User: How can a nanobody grip a site where exposed strands mix greasy side chains with backbone groups needing hydrogen bonds, beside a charged loop? My target is a DUF1433 domain-containing protein from Bacillota.

Target: MNTNSDNYDEGTIKKAKETVESYIRNNYQNIKAVEFEDGDFSSPMGGLMIEGTVNGKAGFSADIDDKTFQVGSFGEKKGFPELKEECKEKICDY

Starting nanobody: EVQLVESGGGLVQPGGSLTLSCAASGFTIVHYDMAWYRQAPGKKRELVAGIYIRGRTKYMDSVKGRFTISRDNAKNSVYLQMNSLRAEDTAVYYCAAGYFFIPGFDDSDNYWGQGTLVTVSS

The predicted pose of the binder on its target:
Amino acid sequence: MNTNSDNYDEGTIKKAKETVESYIRNNYQNIKAVEFEDGDFSSPMGGLMIEGTVNGKAGFSADIDDKTFQVGSFGEKKGFPELKEECKEKICDY
Amino acid sequence: EVQLVESGGGLVQPGGSLTLSCAASGFTIVHYDMAWYRQAPGKKRELVAGIYIRGRTKYMDSVKGRFTISRDNAKNSVYLQMNSLRAEDTAVYYCAAGYFFIPGFDDSDNYWGQGTLVTVSS
Repeated sequence: MNTNSDNYDEGTIKKAKETVESYIRNNYQNIKAVEFEDGDFSSPMGGLMIEGTVNGKAGFSADIDDKTFQVGSFGEKKGFPELKEECKEKICDY
Repeated sequence: EVQLVESGGGLVQPGGSLTLSCAASGFTIVHYDMAWYRQAPGKKRELVAGIYIRGRTKYMDSVKGRFTISRDNAKNSVYLQMNSLRAEDTAVYYCAAGYFFIPGFDDSDNYWGQGTLVTVSS
């Protein structure tokens, strides 16, 4: 039984960050850089929460399932790049 | 123009069932979490049920086991099956699309429907 206070190990956090970066680069246009915030990686939904910015300015938040490492939810903040055309009506593979 | 349009509300007796539907137009729901909220007269609007982009669900405690949220991305729609209805379920029910379980977003970041009235009365 895992608790949210156990802190995710560095490998799990790294894998979640790689998943988020892959999700962003495969679904959105014009991604030049992805940077992640450090912090409490606990999600209200019981997975990992990964926050950061793209291109030095546009913020995002993501919820990552800590068993399957699939993106459960992804929030774009103001100024986030546009989805790729082929990804507007589906989530593209990542 | 972006729209969420709820339907399926009505008058029902305690113990009855209703299915609410919410159809989206002007955008696709595939990239959004979806939720149903409700607001009774004189009360704050409250989250009833939410569904992630990948289908994981969450419910307020008082509706667990009675209500089921689902989404059909191909039909650009979300549903709320309401069973074993009680008088306290009387409210206007709102469909919403957005980011309800990730911090850093507020109600102005979401799309909202106009609502559909559910009245549970003996």

Advisor: It has to cover nonpolar surface while replacing the hydrogen bonds that displaced water provided. Every structure and binding effect here is inferred by computation, not observed. Each round mutates the nanobody's parent sequence, meaning the best design so far.

User: Is p.Arg56Tyr + p.Pro103Asn worth synthesizing for tighter binding?

Advisor: No, it is predicted to bind worse. In the parent, Arg56 in CDR2 hydrogen-bonds to the backbone of target Met45, and Pro103 in CDR3 rests on target Met49. The variant has no reliable placement, and either mutation could be responsible.

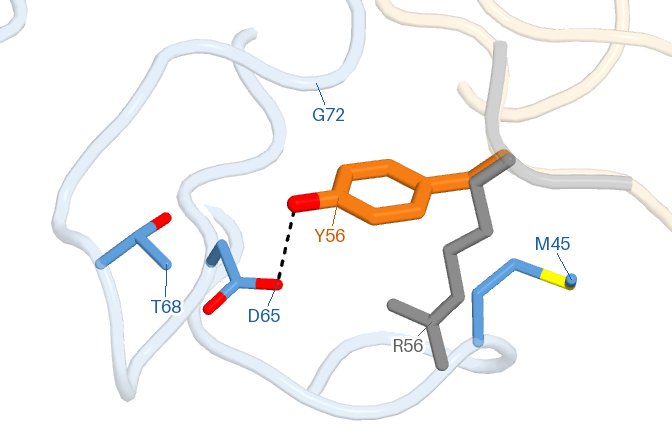
Binder p.Arg56Tyr near target Met45 and Asp65, with the old side chain gray, the new one orange and target residues blue. Here and below, any dashes link polar atoms that lie close in one sampled model; the text goes by what most predictions agree on, which may be fewer bonds.

User: What does p.Asp33Leu do to affinity?

Advisor: It reduces predicted affinity. Asp33 in CDR1 hydrogen-bonds to target Ser73. Leucine's side chain cannot, which may explain why no convincing complex emerges.

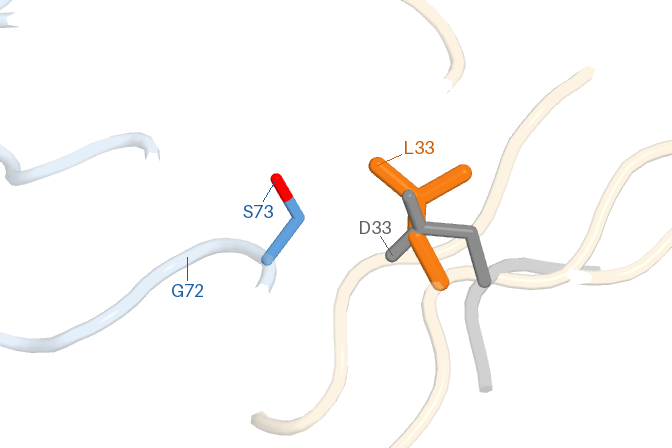
Binder p.Asp33Leu beside target Gly72 and Ser73.

User: What is the expected affinity change for p.Val30Asp + p.Lys58Phe?

Advisor: A large predicted decrease. Val30 lies against target Glu89 and Lys90, and Lys58 against target Met45. Aspartate might repel that glutamate, but the variant's geometry is uncertain and the two effects cannot be separated.

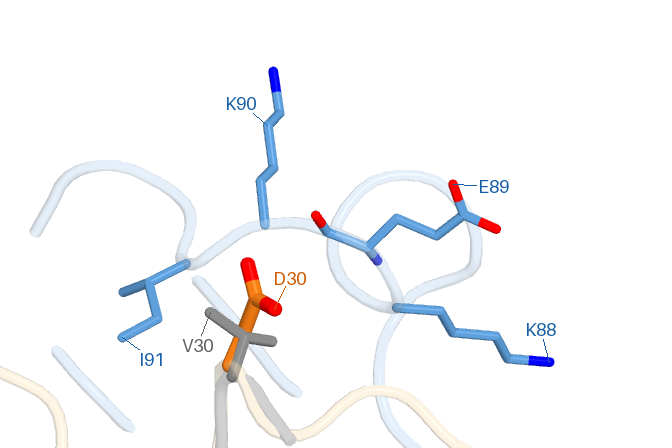
Binder p.Val30Asp beside target Glu89, Lys90 and Ile91.

User: Is p.Ile53His worth making?

Advisor: No, weaker binding is expected. Ile53 in CDR2 touches target Gly72 and Ile91. A polar, rigid ring may suit that nonpolar spot poorly, though there is no dependable structure to confirm it.

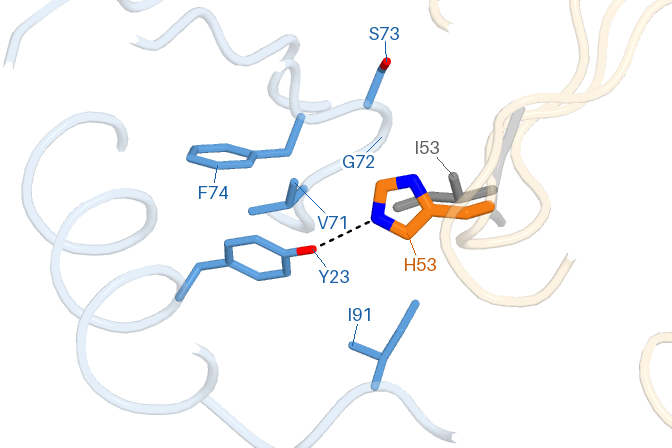
Binder p.Ile53His near target Tyr23, Gly72 and Ile91.

User: How does p.Thr28Ser + p.Ile53Met affect affinity?

Advisor: It raises predicted affinity, and both mutations enter the parent sequence. Ser28 touches target Glu89, as threonine did. Met53 keeps isoleucine's partners and adds target Tyr23, Val71 and Ser73, while the backbones of Met53 and Arg54 hydrogen-bond to that of target Gly72. Flexible methionine plausibly lets the loop settle against the strand. Val30 also reaches target Ile91, and His31 bonds to target Tyr23.

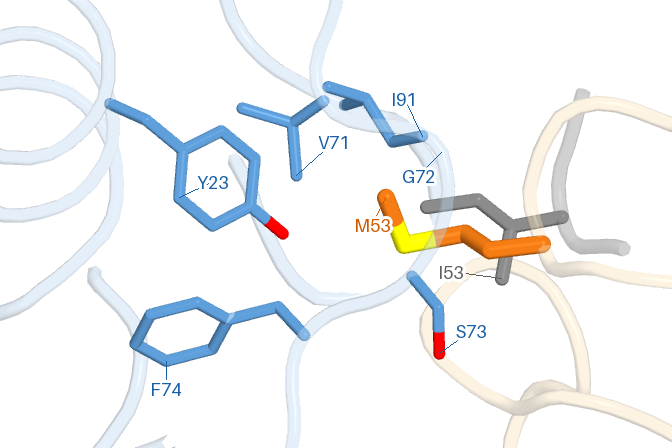
Binder p.Ile53Met among target Tyr23, Val71, Gly72 and Ile91.

User: What change should I expect from the reversion p.Met53Ile?

Advisor: A decrease in computed affinity. Isoleucine only grazes the site, Arg54 loses its backbone bond to target Gly72, and Val30 leaves target Ile91. Since Ser28 is still present, this isolates methionine's contribution, and Met53 stays.

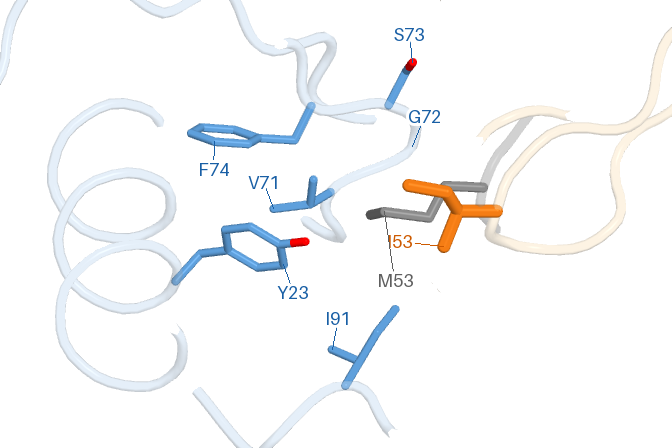
Binder p.Met53Ile near target Gly72, Ser73, Phe74 and Ile91.

User: Would p.His31Tyr be worth synthesizing?

Advisor: No, it is predicted to bind far worse. His31 in CDR1 nestles against target Leu83 and Ile91, hydrogen-bonding to target Tyr23 and the backbone of target Cys87 and Lys90. Tyrosine may not fit that arrangement, and the variant cannot be placed reliably.

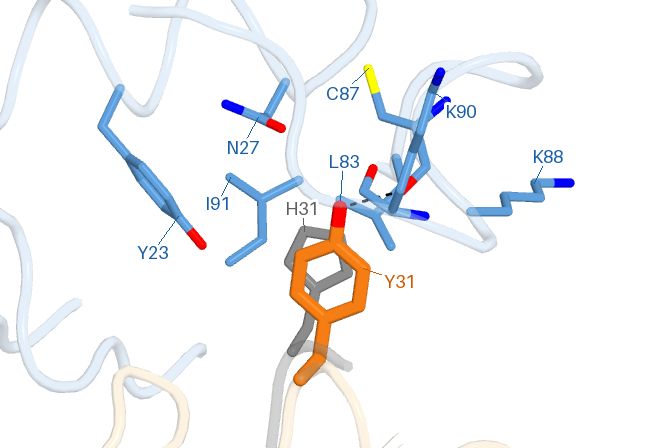
Binder p.His31Tyr among target Tyr23, Leu83, Cys87 and Lys90.

User: What does p.Met53Ile + p.Pro103Gly do to binding?

Advisor: It weakens predicted binding. Ile53 keeps its backbone bond to target Gly72 but covers less of the site, and Gly103 only brushes target Met49, where proline sat. Arg56 gains a salt bridge to target Asp65, yet Arg54 loses its backbone bond and Tyr52 leaves target Met45. The reversion is unfavorable alone, so glycine's share is unclear.

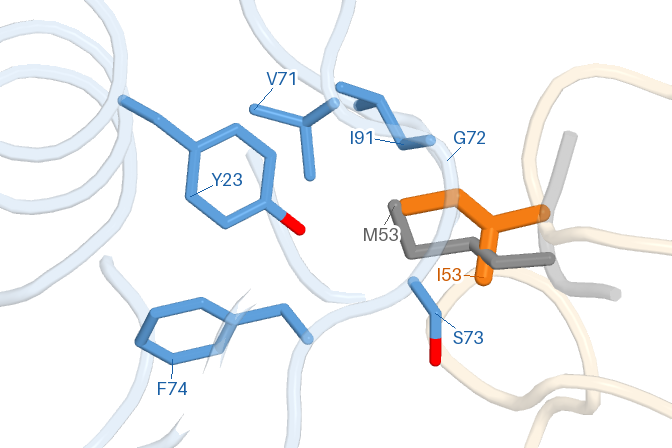
Binder p.Met53Ile beside target Tyr23, Gly72 and Ile91.

User: What is the expected change for p.Val30Asp + p.Ile102Asn?

Advisor: A steep drop in predicted affinity, with no trustworthy complex. Ile102 in CDR3 lies across target Met49, Ser61, Ser73 and Phe74. Both mutations put polar groups where hydrocarbon met the target, which probably makes burial costly.

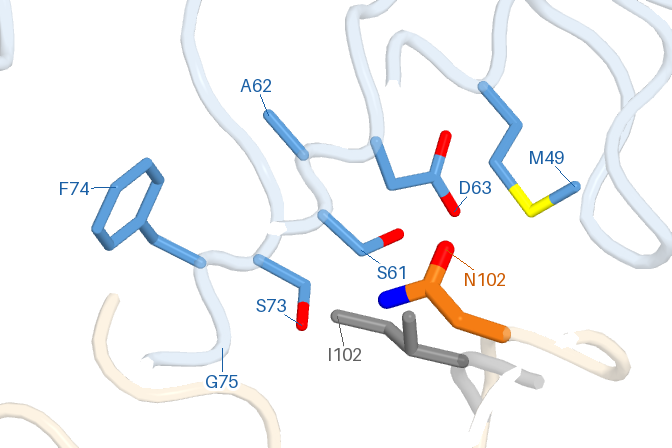
Binder p.Ile102Asn near target Met49, Ser61 and Phe74.

User: Should I synthesize p.Val30Ile + p.Arg54Tyr for tighter binding?

Advisor: Probably not; predicted binding is about the same, so the parent stays. Ile30 keeps target Lys90 and Ile91 but loses Glu89. Tyr54 preserves the backbone bond, trading arginine's hydrogen bond to target Tyr94 for contact with target Asp65 and Gln70. Arg56 also pairs with that aspartate. Gains and losses may cancel.

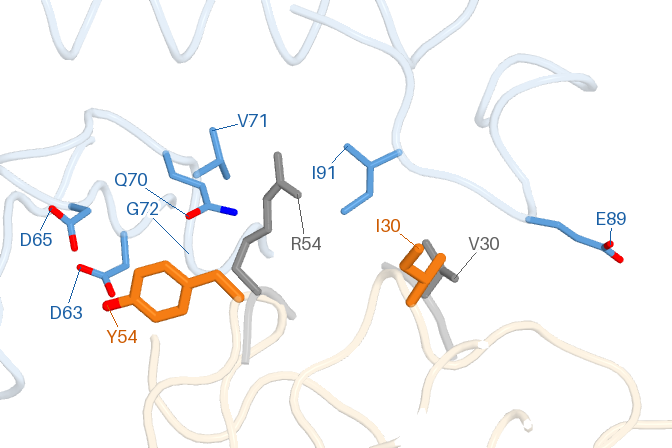
Binder p.Val30Ile + p.Arg54Tyr with target Asp65, Gln70, Glu89 and Ile91.

User: What does p.His31Trp + p.Tyr52His do to affinity?

Advisor: It lowers computed affinity. Trp31 still reaches target Leu83, Ile91 and nearby backbone, but lacks histidine's bonds to target Tyr23 and Lys90, while Ser28 and Val30 come away from target Glu89. His52 retains only target Gly72, giving up Met45, Asp63 and Ser73. Either set of losses could matter.

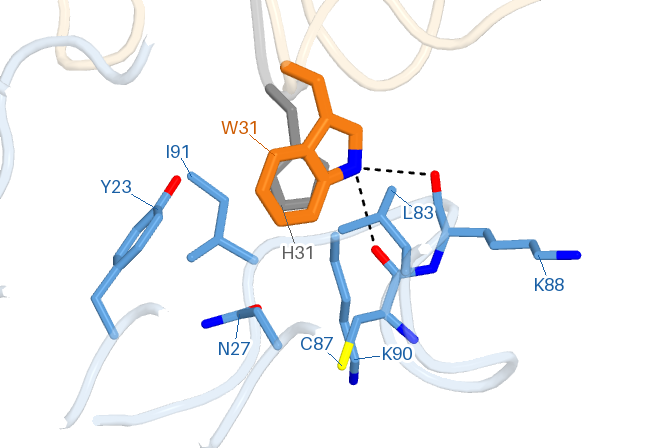
Binder p.His31Trp among target Asn27, Leu83, Cys87 and Ile91.

User: What affinity change is expected for p.Asp33Glu + p.Phe101Val?

Advisor: A large predicted decrease, without a credible binding arrangement. Phe101 only skims target Met49 in this parent, whereas Asp33 bonds to target Ser73. Longer glutamate might misalign that bond, but valine's part cannot be excluded.

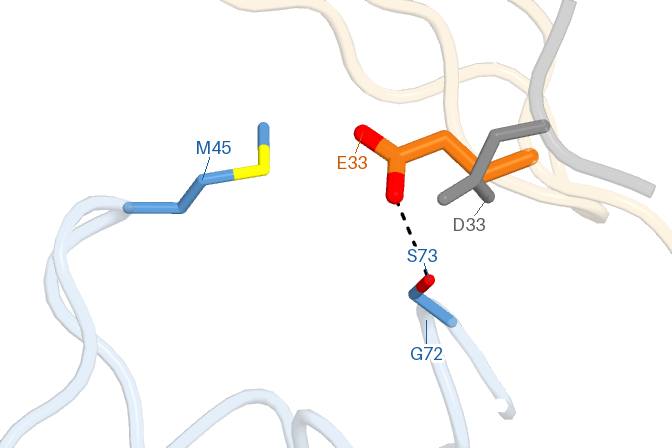
Binder p.Asp33Glu near target Met45, Gly72 and Ser73.

User: Is p.His31Phe a candidate for synthesis?

Advisor: No, far weaker binding is expected, and its placement is unresolved. Phenylalanine's ring cannot make histidine's hydrogen bonds. Together with tyrosine, it suggests that aromatic character alone is insufficient here.

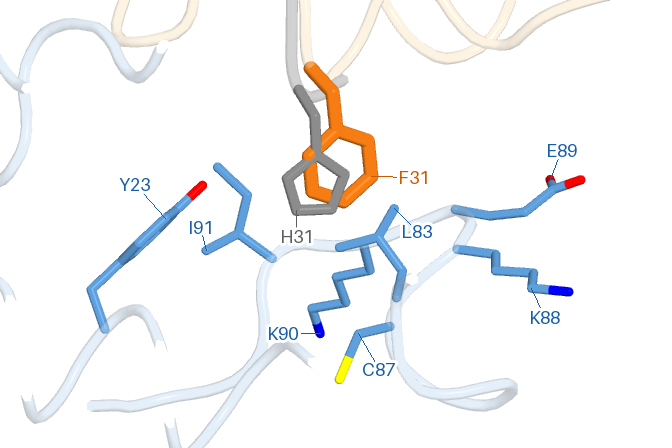
Binder p.His31Phe among target Tyr23, Leu83 and Cys87.

User: How does p.Ile102Leu affect affinity?

Advisor: It raises predicted affinity and joins the parent sequence. Leu102 keeps isoleucine's partners and adds target Ala62 and Asp63, while the backbone of Pro103 gains a hydrogen bond to target Ser61. Moving the branch one carbon outward seems to fit the same hydrocarbon bulk better against the strands.

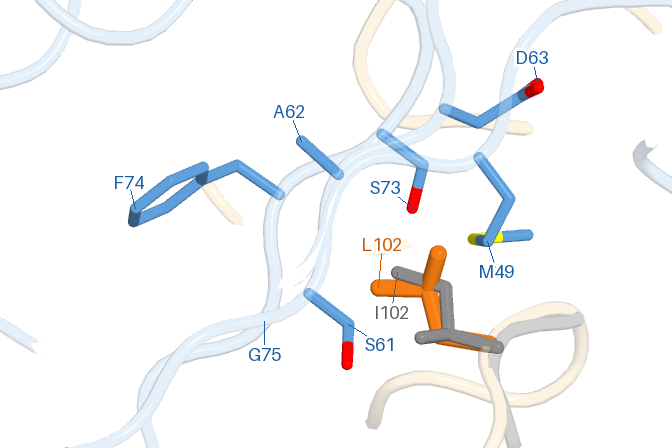
Binder p.Ile102Leu beside target Met49, Ser61, Ala62 and Asp63.

User: What should I expect from p.His31Val + p.Tyr99Phe?

Advisor: No predicted affinity change to speak of, so neither is kept. Phe99 covers target Phe74 and Gly75 as tyrosine did. Val31 touches only target Leu83, Pro103 gains contact with target Ser61, and Leu102 loses target Ala62. The contacts do not explain why losing histidine's hydrogen bonds is tolerated.

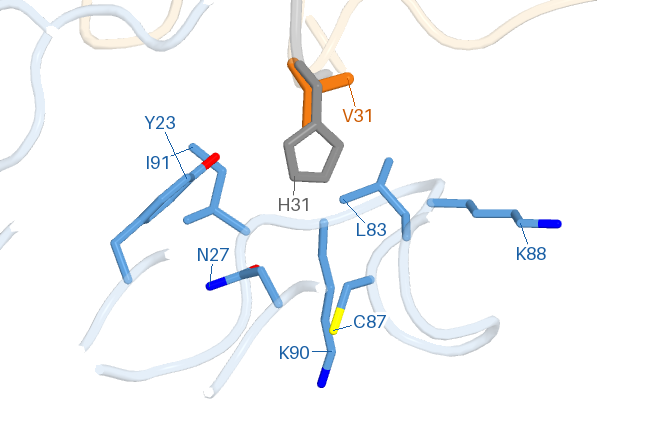
Binder p.His31Val near target Tyr23, Leu83 and Ile91.

User: Is p.Val30Lys + p.Arg56Leu worth making?

Advisor: No, modelled binding is far worse, with no reliable geometry. Lysine brings charge to where valine meets target Glu89, Lys90 and Ile91, and leucine cannot reproduce an arginine side-chain bond to target Met45. Either could contribute.

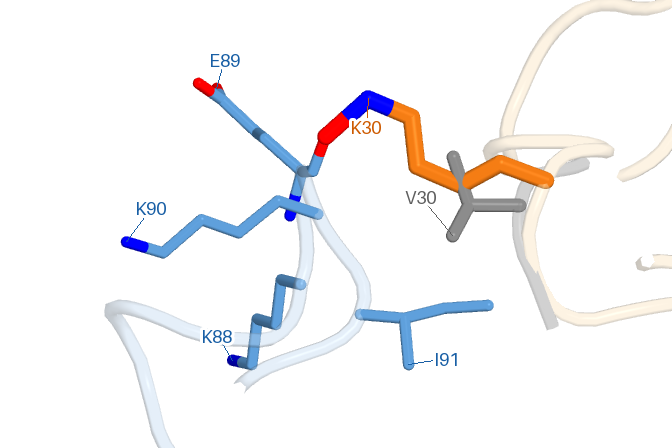
Binder p.Val30Lys beside target Glu89, Lys90 and Ile91.

User: What does p.Ser28Tyr + p.Lys58Tyr do to affinity?

Advisor: It increases predicted affinity, and both are kept. Tyr28 retains serine's contact with target Glu89, adds a hydrogen bond to it and reaches target Lys88. Tyr58 rests on target Met45, as lysine did. His31 exchanges its bond to target Tyr23 for one to the backbone of target Lys88. Tyr28's longer reach is a plausible cause, but neither mutation is tested alone.

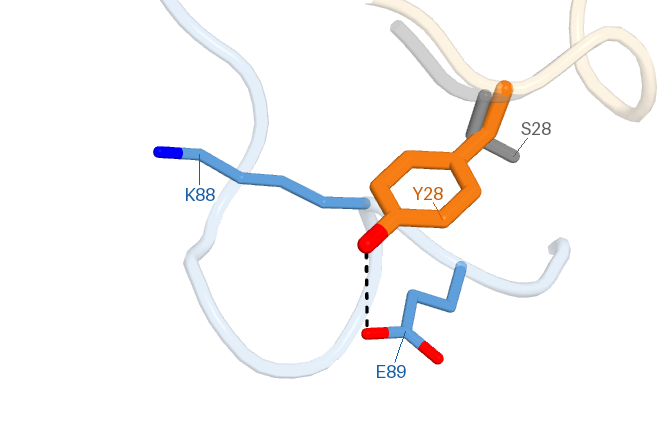
Binder p.Ser28Tyr beside target Lys88 and Glu89.

User: Which design is best overall?

Advisor: The one carrying p.Thr28Tyr + p.Ile53Met + p.Lys58Tyr + p.Ile102Leu. Its predicted binding is far better than the starting design's, and its interface is modelled with confidence.

Final nanobody: EVQLVESGGGLVQPGGSLTLSCAASGFYIVHYDMAWYRQAPGKKRELVAGIYMRGRTYYMDSVKGRFTISRDNAKNSVYLQMNSLRAEDTAVYYCAAGYFFLPGFDDSDNYWGQGTLVTVSS

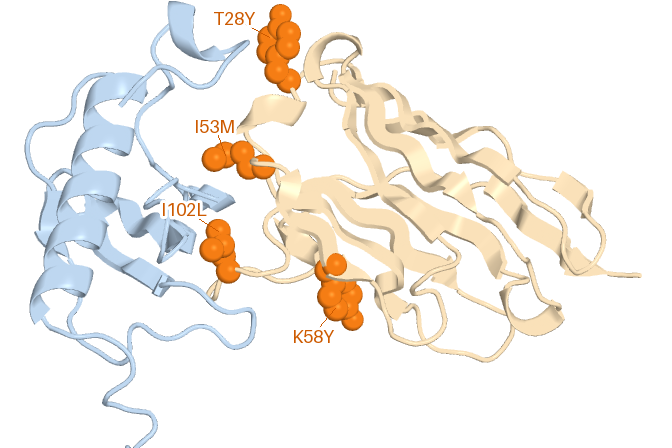
The whole final complex, with the target pale blue, the binder pale orange and side chains differing from the start as orange spheres.

User: What does this target want from a binder?

Advisor: The predictions favor well-shaped nonpolar side chains against its strands: flexible methionine at binder position 53, with backbone pairing to target Gly72, and leucine at binder position 102. Single mutations support both. The binder's Tyr28 and Tyr58 are favored as a pair, while its Tyr52, Tyr99 and Phe105 supply further aromatic contact.

They also favor keeping the binder's Asp33 as a short polar partner for target Ser73, and its His31 against the target backbone around Cys87. Valine there is tolerated alongside Phe99, but every larger aromatic tried fares worse.

Avoid leucine at binder position 33, and histidine or isoleucine at 53. On the weaker evidence of paired mutations, the predictions also disfavor charge at 30, a polar side chain at 102, and replacing the binder's Arg56 or Pro103.